A glutamate on one helix of our target, a bacterial RidA family protein, is the landmark of this site: both contact helices of the starting 76-residue minibinder reach it. Nearby lie a tyrosine and a hydrophobic patch edged with charges. Nothing here is measured in a lab: every structure is computed, and every outcome is a model's judgement of the interface.

Target: MSQKQLIFSNTTWEKKYAYARAVKIGNLVEVAGTTAVNDEGQIVGENDPYAQSIFIFQKIEKALREAGASLKDVIRTRVYITQAAFEEAAGKAHGETFADIFPASSMLVIQALINPKLLVEIEATAVITQA

Starting binder: SLEDNLFAFEIAGRLLRRARKYPPGDPEYEDLFRRLYSVLRAVGLDTEEDIEAVFRLAAENGVELSAADKAEIRRQ

On the binder's first helix, F7 rests against target I54, F57, Q58, L71 and T97, while I11, R14, L15 and R18 gather around that glutamate, E96. The second helix faces target D48, Y50 and K92. This design is our current lead until a variant beats it.

Would the I11V variant be preferred over the current lead? Prediction: no, the lead is expected to bind better. Binder I11 leans on target E96, and with valine, one carbon smaller, the binder has no reliable placement. The shorter side chain may fall short of the target surface.

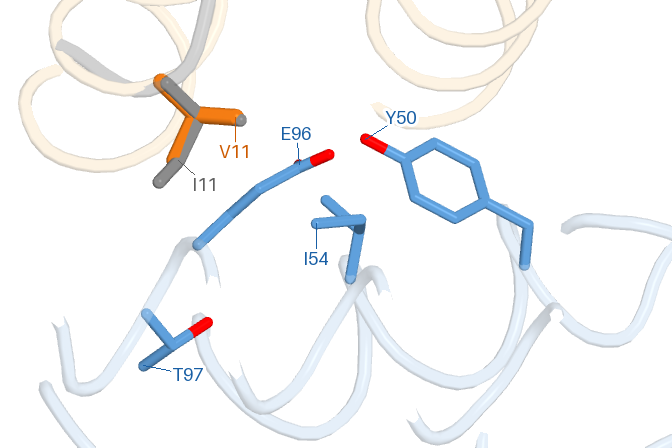
I11V is shown with the old side chain in gray, the new one in orange, and target Y50, I54, E96 and T97 in blue. These views use one predicted model apiece and draw its polar contacts as dashes; the text follows the consensus of the predictions, so the two can differ.

Is I11M likely to make the binder stickier? Prediction: no, likely less sticky. Methionine has the length to reach target E96 as isoleucine does, yet the modelled complex becomes uncertain. This suggests that isoleucine's branched, less flexible shape matters along with its greasiness.

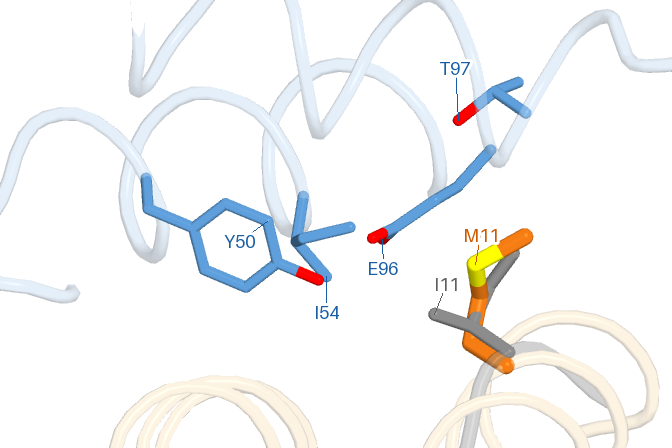
I11M is shown near target Y50, I54, E96 and T97.

What is the net effect of S38R? Prediction: a net loss in binding. On the second helix, binder S38 hydrogen-bonds to target D48 and sits against Y50. Arginine could in principle pair with the aspartate, but no dependable arrangement emerges, perhaps because it is too bulky for this spot.

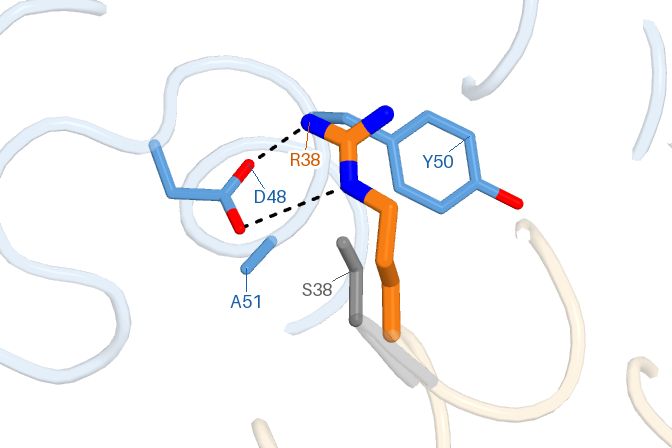
S38R is shown beside target D48, Y50 and A51.

Should we prioritize F7W when choosing binders to make? Prediction: no, modelled binding falls. Tryptophan keeps target I54 and Q58 but trades F57, L71 and T97 for V44 and F55. Elsewhere, binder D31 settles against target K92, and binder R14 loses its hydrogen bond to the target's E96 backbone. The larger ring apparently cannot sit where phenylalanine does.

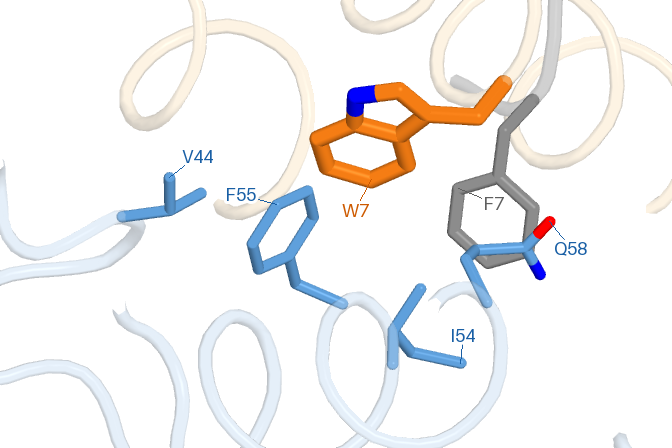
F7W is shown with target V44, I54, F55 and Q58, the old binder laid onto the new pose.

What does K70R do to target engagement? Prediction: probably no change. On the binder's fourth helix, neither lysine nor arginine makes lasting contact with the target, and the charge is the same. The lead keeps K70.

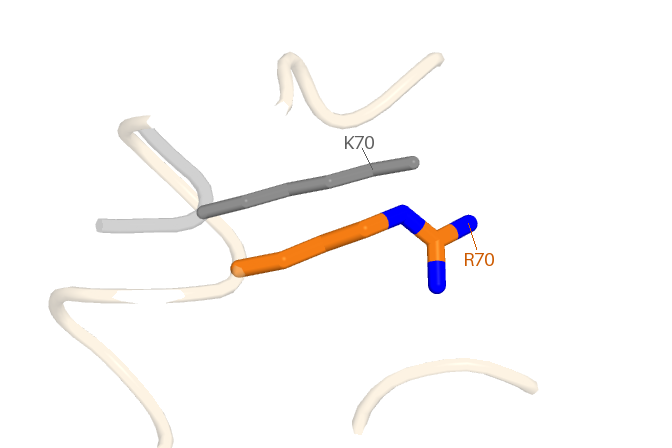
K70R is shown with no target residue close enough to draw.

How does F7N fare against the current lead? Prediction: it fares far worse. A small polar amide replaces the ring lying against target I54, F57 and L71, and the binder no longer docks convincingly. Losing that hydrophobic cover is the likely cause.

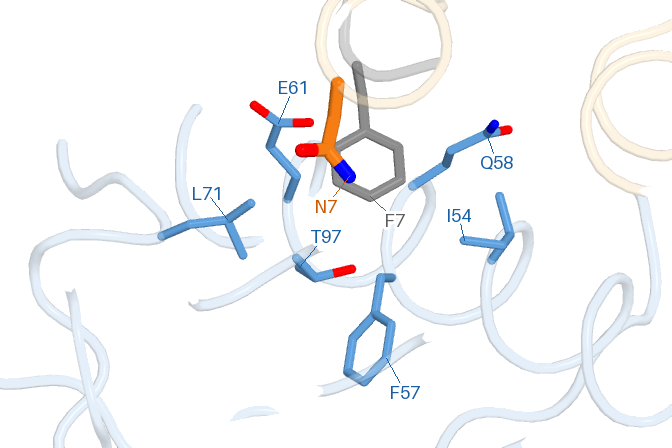
F7N is shown among target I54, F57, Q58, E61, L71 and T97.

Would F7Y be preferred for engaging the target? Prediction: no, the lead is expected to bind better. Tyrosine adds only a hydroxyl to the ring, yet the binder's position becomes doubtful. The patch around target F57 and L71 may offer that group neither room nor a hydrogen-bond partner.

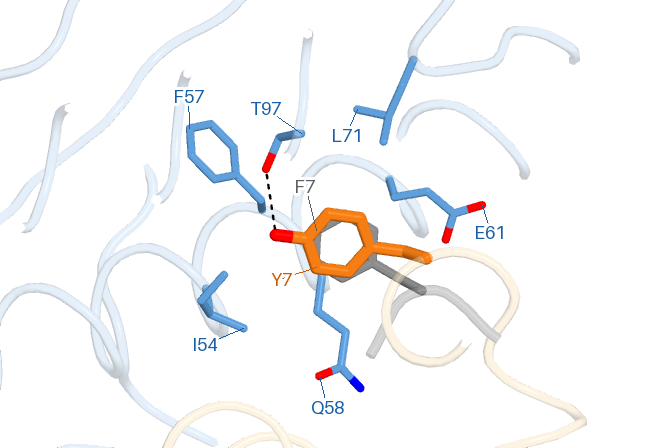
F7Y is shown among target I54, F57, Q58, E61, L71 and T97.

Is F7L likely to give a stickier binder? Prediction: no, likely less sticky. Leucine is hydrophobic but lacks the broad, flat face that phenylalanine offers the patch, and it yields no trustworthy complex. Taken together, these substitutions suggest a close fit for a plain phenyl ring.

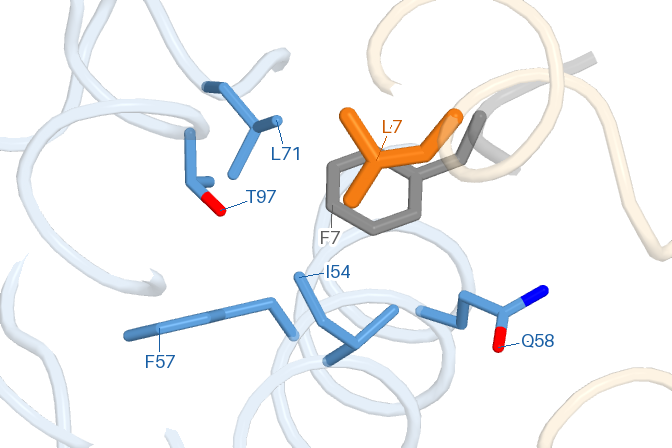
F7L is shown among target I54, F57, Q58, L71 and T97.

What is the net effect of R35K? Prediction: a large net loss in binding. Binder R35, on the second helix, lies against target Y50 and the like-charged K92 while forming a salt bridge with E96. Lysine keeps the charge but gives no clear binding arrangement, so positive charge alone seems insufficient here.

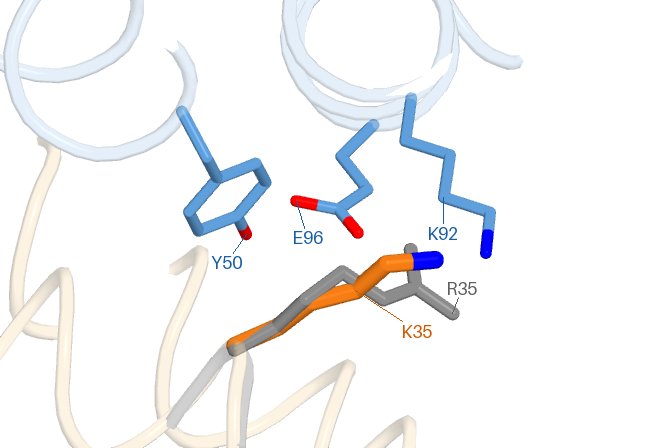
R35K is shown with target Y50, K92 and E96, the variant laid onto the earlier design's pose.

Should we prioritize L15R? Prediction: no, computed binding falls sharply. Binder L15, on the first helix, presses against target E96. Arginine might seem a natural partner for a glutamate, but the docking becomes unreliable. It may sacrifice a useful nonpolar contact while crowding positive charge beside binder R14 and R18.

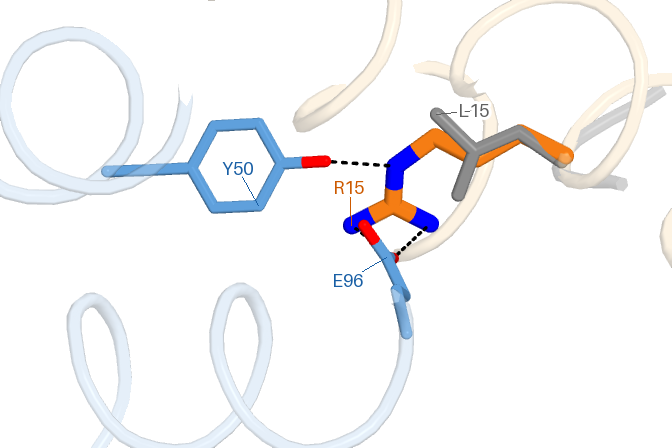
L15R is shown near target Y50 and E96.

What follows from E10R for target engagement? Prediction: probably stronger engagement. Binder E10, on the first helix, has no stable partner on the target, whereas arginine forms a salt bridge with target E61. Its reach and reversed charge plausibly explain the gain. E10R is carried forward into the current lead.

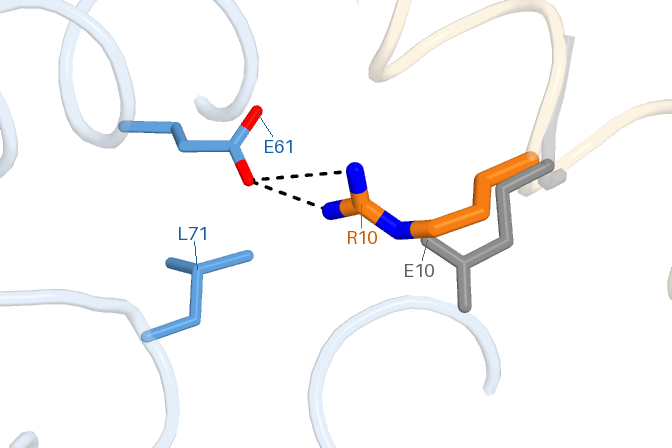
E10R is shown with target E61 and L71.

How does L6A fare against this lead? Prediction: it fares better. Neither leucine nor alanine at this first-helix position touches the target consistently, so the contacts do not explain the improvement. L6A joins E10R in the current lead.

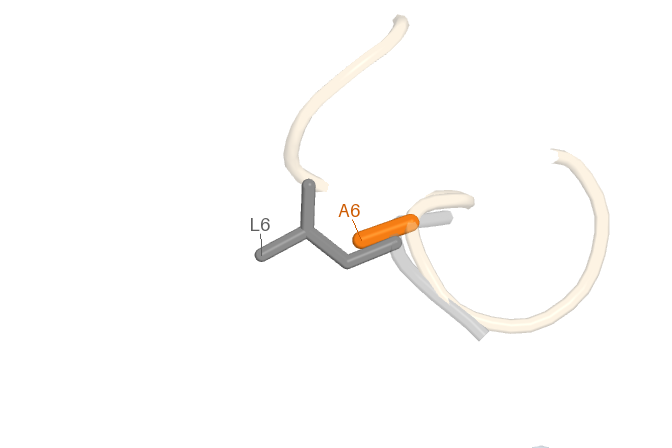
L6A is shown with no target residue near enough to draw.

Would the binder's F55Y variant be preferred over the current lead? Prediction: no, neither is expected to bind better. This third-helix position holds no regular contact with the target, with or without the hydroxyl. The binder keeps its phenylalanine.

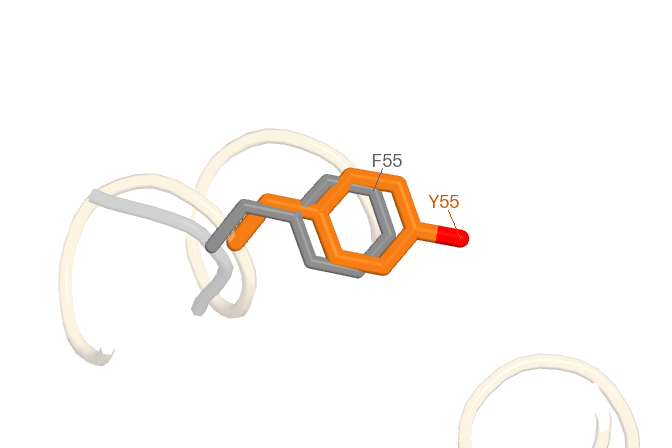
Binder F55Y is shown with no target residue close enough to draw.

Is I11N likely to make the binder stickier? Prediction: no, likely far less sticky. In the current lead, binder I11 touches target I54 as well as E96, and asparagine leaves the complex unresolved. A polar amide probably suits this partly hydrophobic contact poorly, adding to the case for isoleucine.

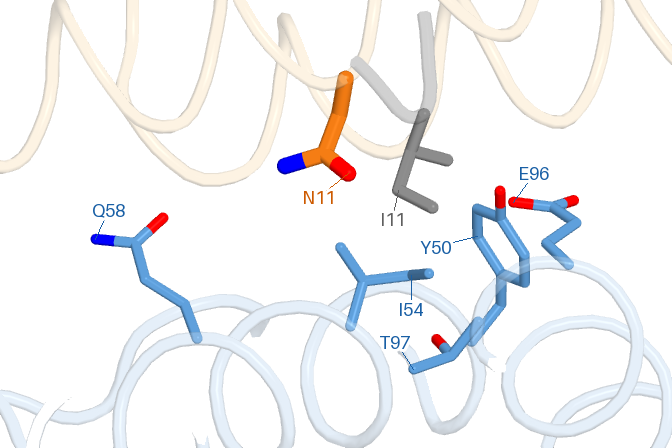
I11N is shown near target Y50, I54, Q58, E96 and T97.

What is the net effect of R35D? Prediction: no net effect on binding. Aspartate still touches target Y50, but the charge relationships swap: it pairs with target K92 and sits near the like-charged E96. Binder D31 also loses its own bridge to K92. These changes may roughly cancel, though the contacts do not explain why lysine fares so badly in the earlier lead. R35 stays.

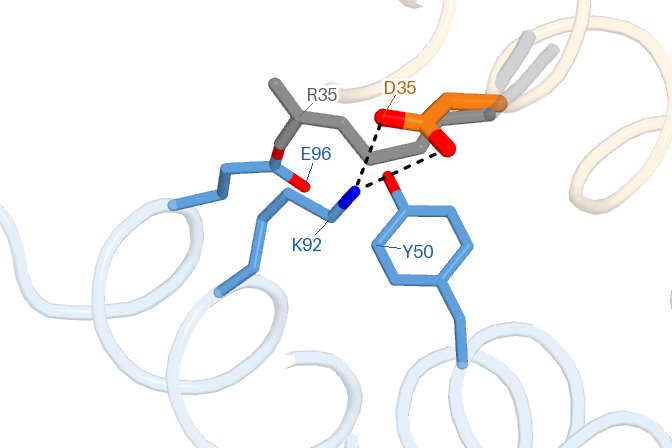
R35D is shown with target Y50, K92 and E96.

Should we prioritize V43F? Prediction: yes, modelled binding rises greatly. On the second helix, binder V43 only grazes target Q58, whereas phenylalanine lies against I54, F55 and Q58. Covering more of this hydrophobic surface probably drives the gain.

The interface adjusts elsewhere too. Binder R14 gains a hydrogen bond to the target's T97 backbone, and binder L15 regains contact with target E96. Binder N5 loses its hydrogen bond to target Q58, F7 its contact with target E61, and R18 its salt bridge to target E96. V43F enters the current lead.

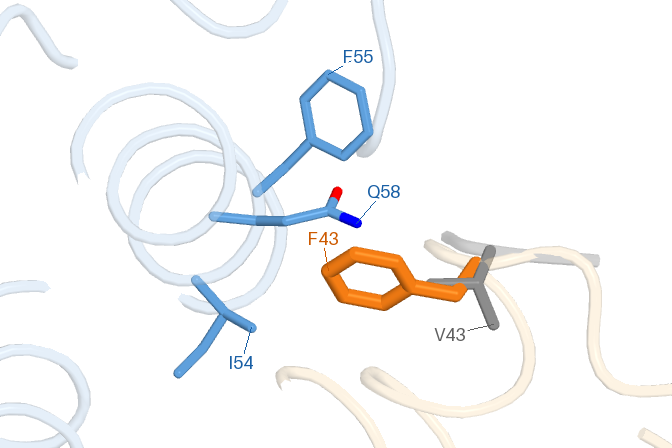
V43F is shown with target I54, F55 and Q58.

What does L32Y do to target engagement? Prediction: probably no change. Neither side chain at this second-helix position keeps hold of the target. Binder R14 exchanges its hydrogen bond to the target's T97 backbone for contacts with E96 and A99, apparently an even trade. The lead keeps L32.

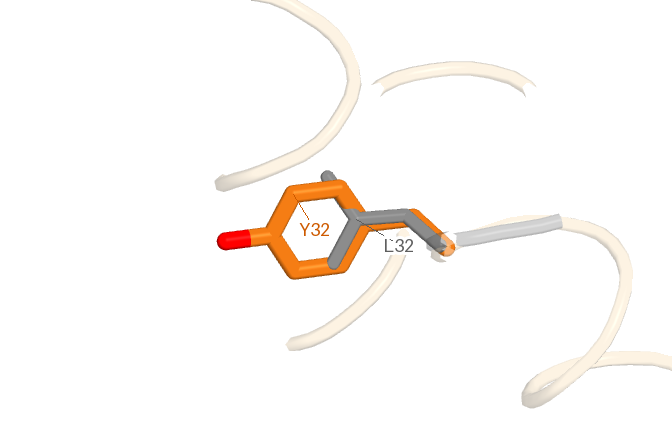
L32Y is shown with no target residue near enough to draw.

How does G44K fare against the current lead? Prediction: it fares about equally. The binder's loop glycine has no persistent target contact, and lysine merely brushes target Q42. Binder D4 gains a backbone hydrogen bond to target Q58, with no evident benefit. G44 stays.

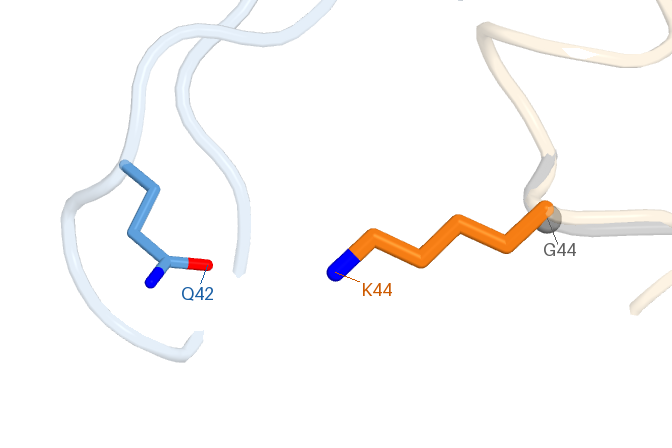
G44K is shown near target Q42.

The best design overall carries L6A, E10R and V43F. It is predicted to bind far better than the start, with a confidently modelled interface.

Final binder: SLEDNAFAFRIAGRLLRRARKYPPGDPEYEDLFRRLYSVLRAFGLDTEEDIEAVFRLAAENGVELSAADKAEIRRQ

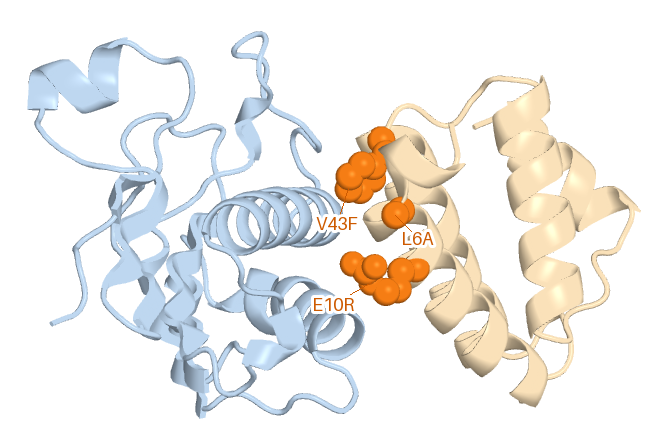
The whole final complex is shown with the target in pale blue, the binder in pale orange, and side chains that differ from the start as orange spheres.

So what does this target want from a binder? The predictions favor phenylalanine at binder positions 7 and 43, sharing target I54 and Q58, with the first extending to F57 and L71 and the second to F55. They favor arginine at 10 to pair with target E61, and isoleucine at 11 and leucine at 15 against target E96, where binder R14 holds the backbone. Alanine at 6 helps for reasons the contacts leave open.

On the binder's second helix, the predictions favor keeping the small serine at 38 beside target D48 and Y50. Position 35, between target K92 and E96, accepts arginine or aspartate. They argue against lysine at 35, arginine at 15 or 38, and every replacement tried for F7 or I11, even those that look conservative.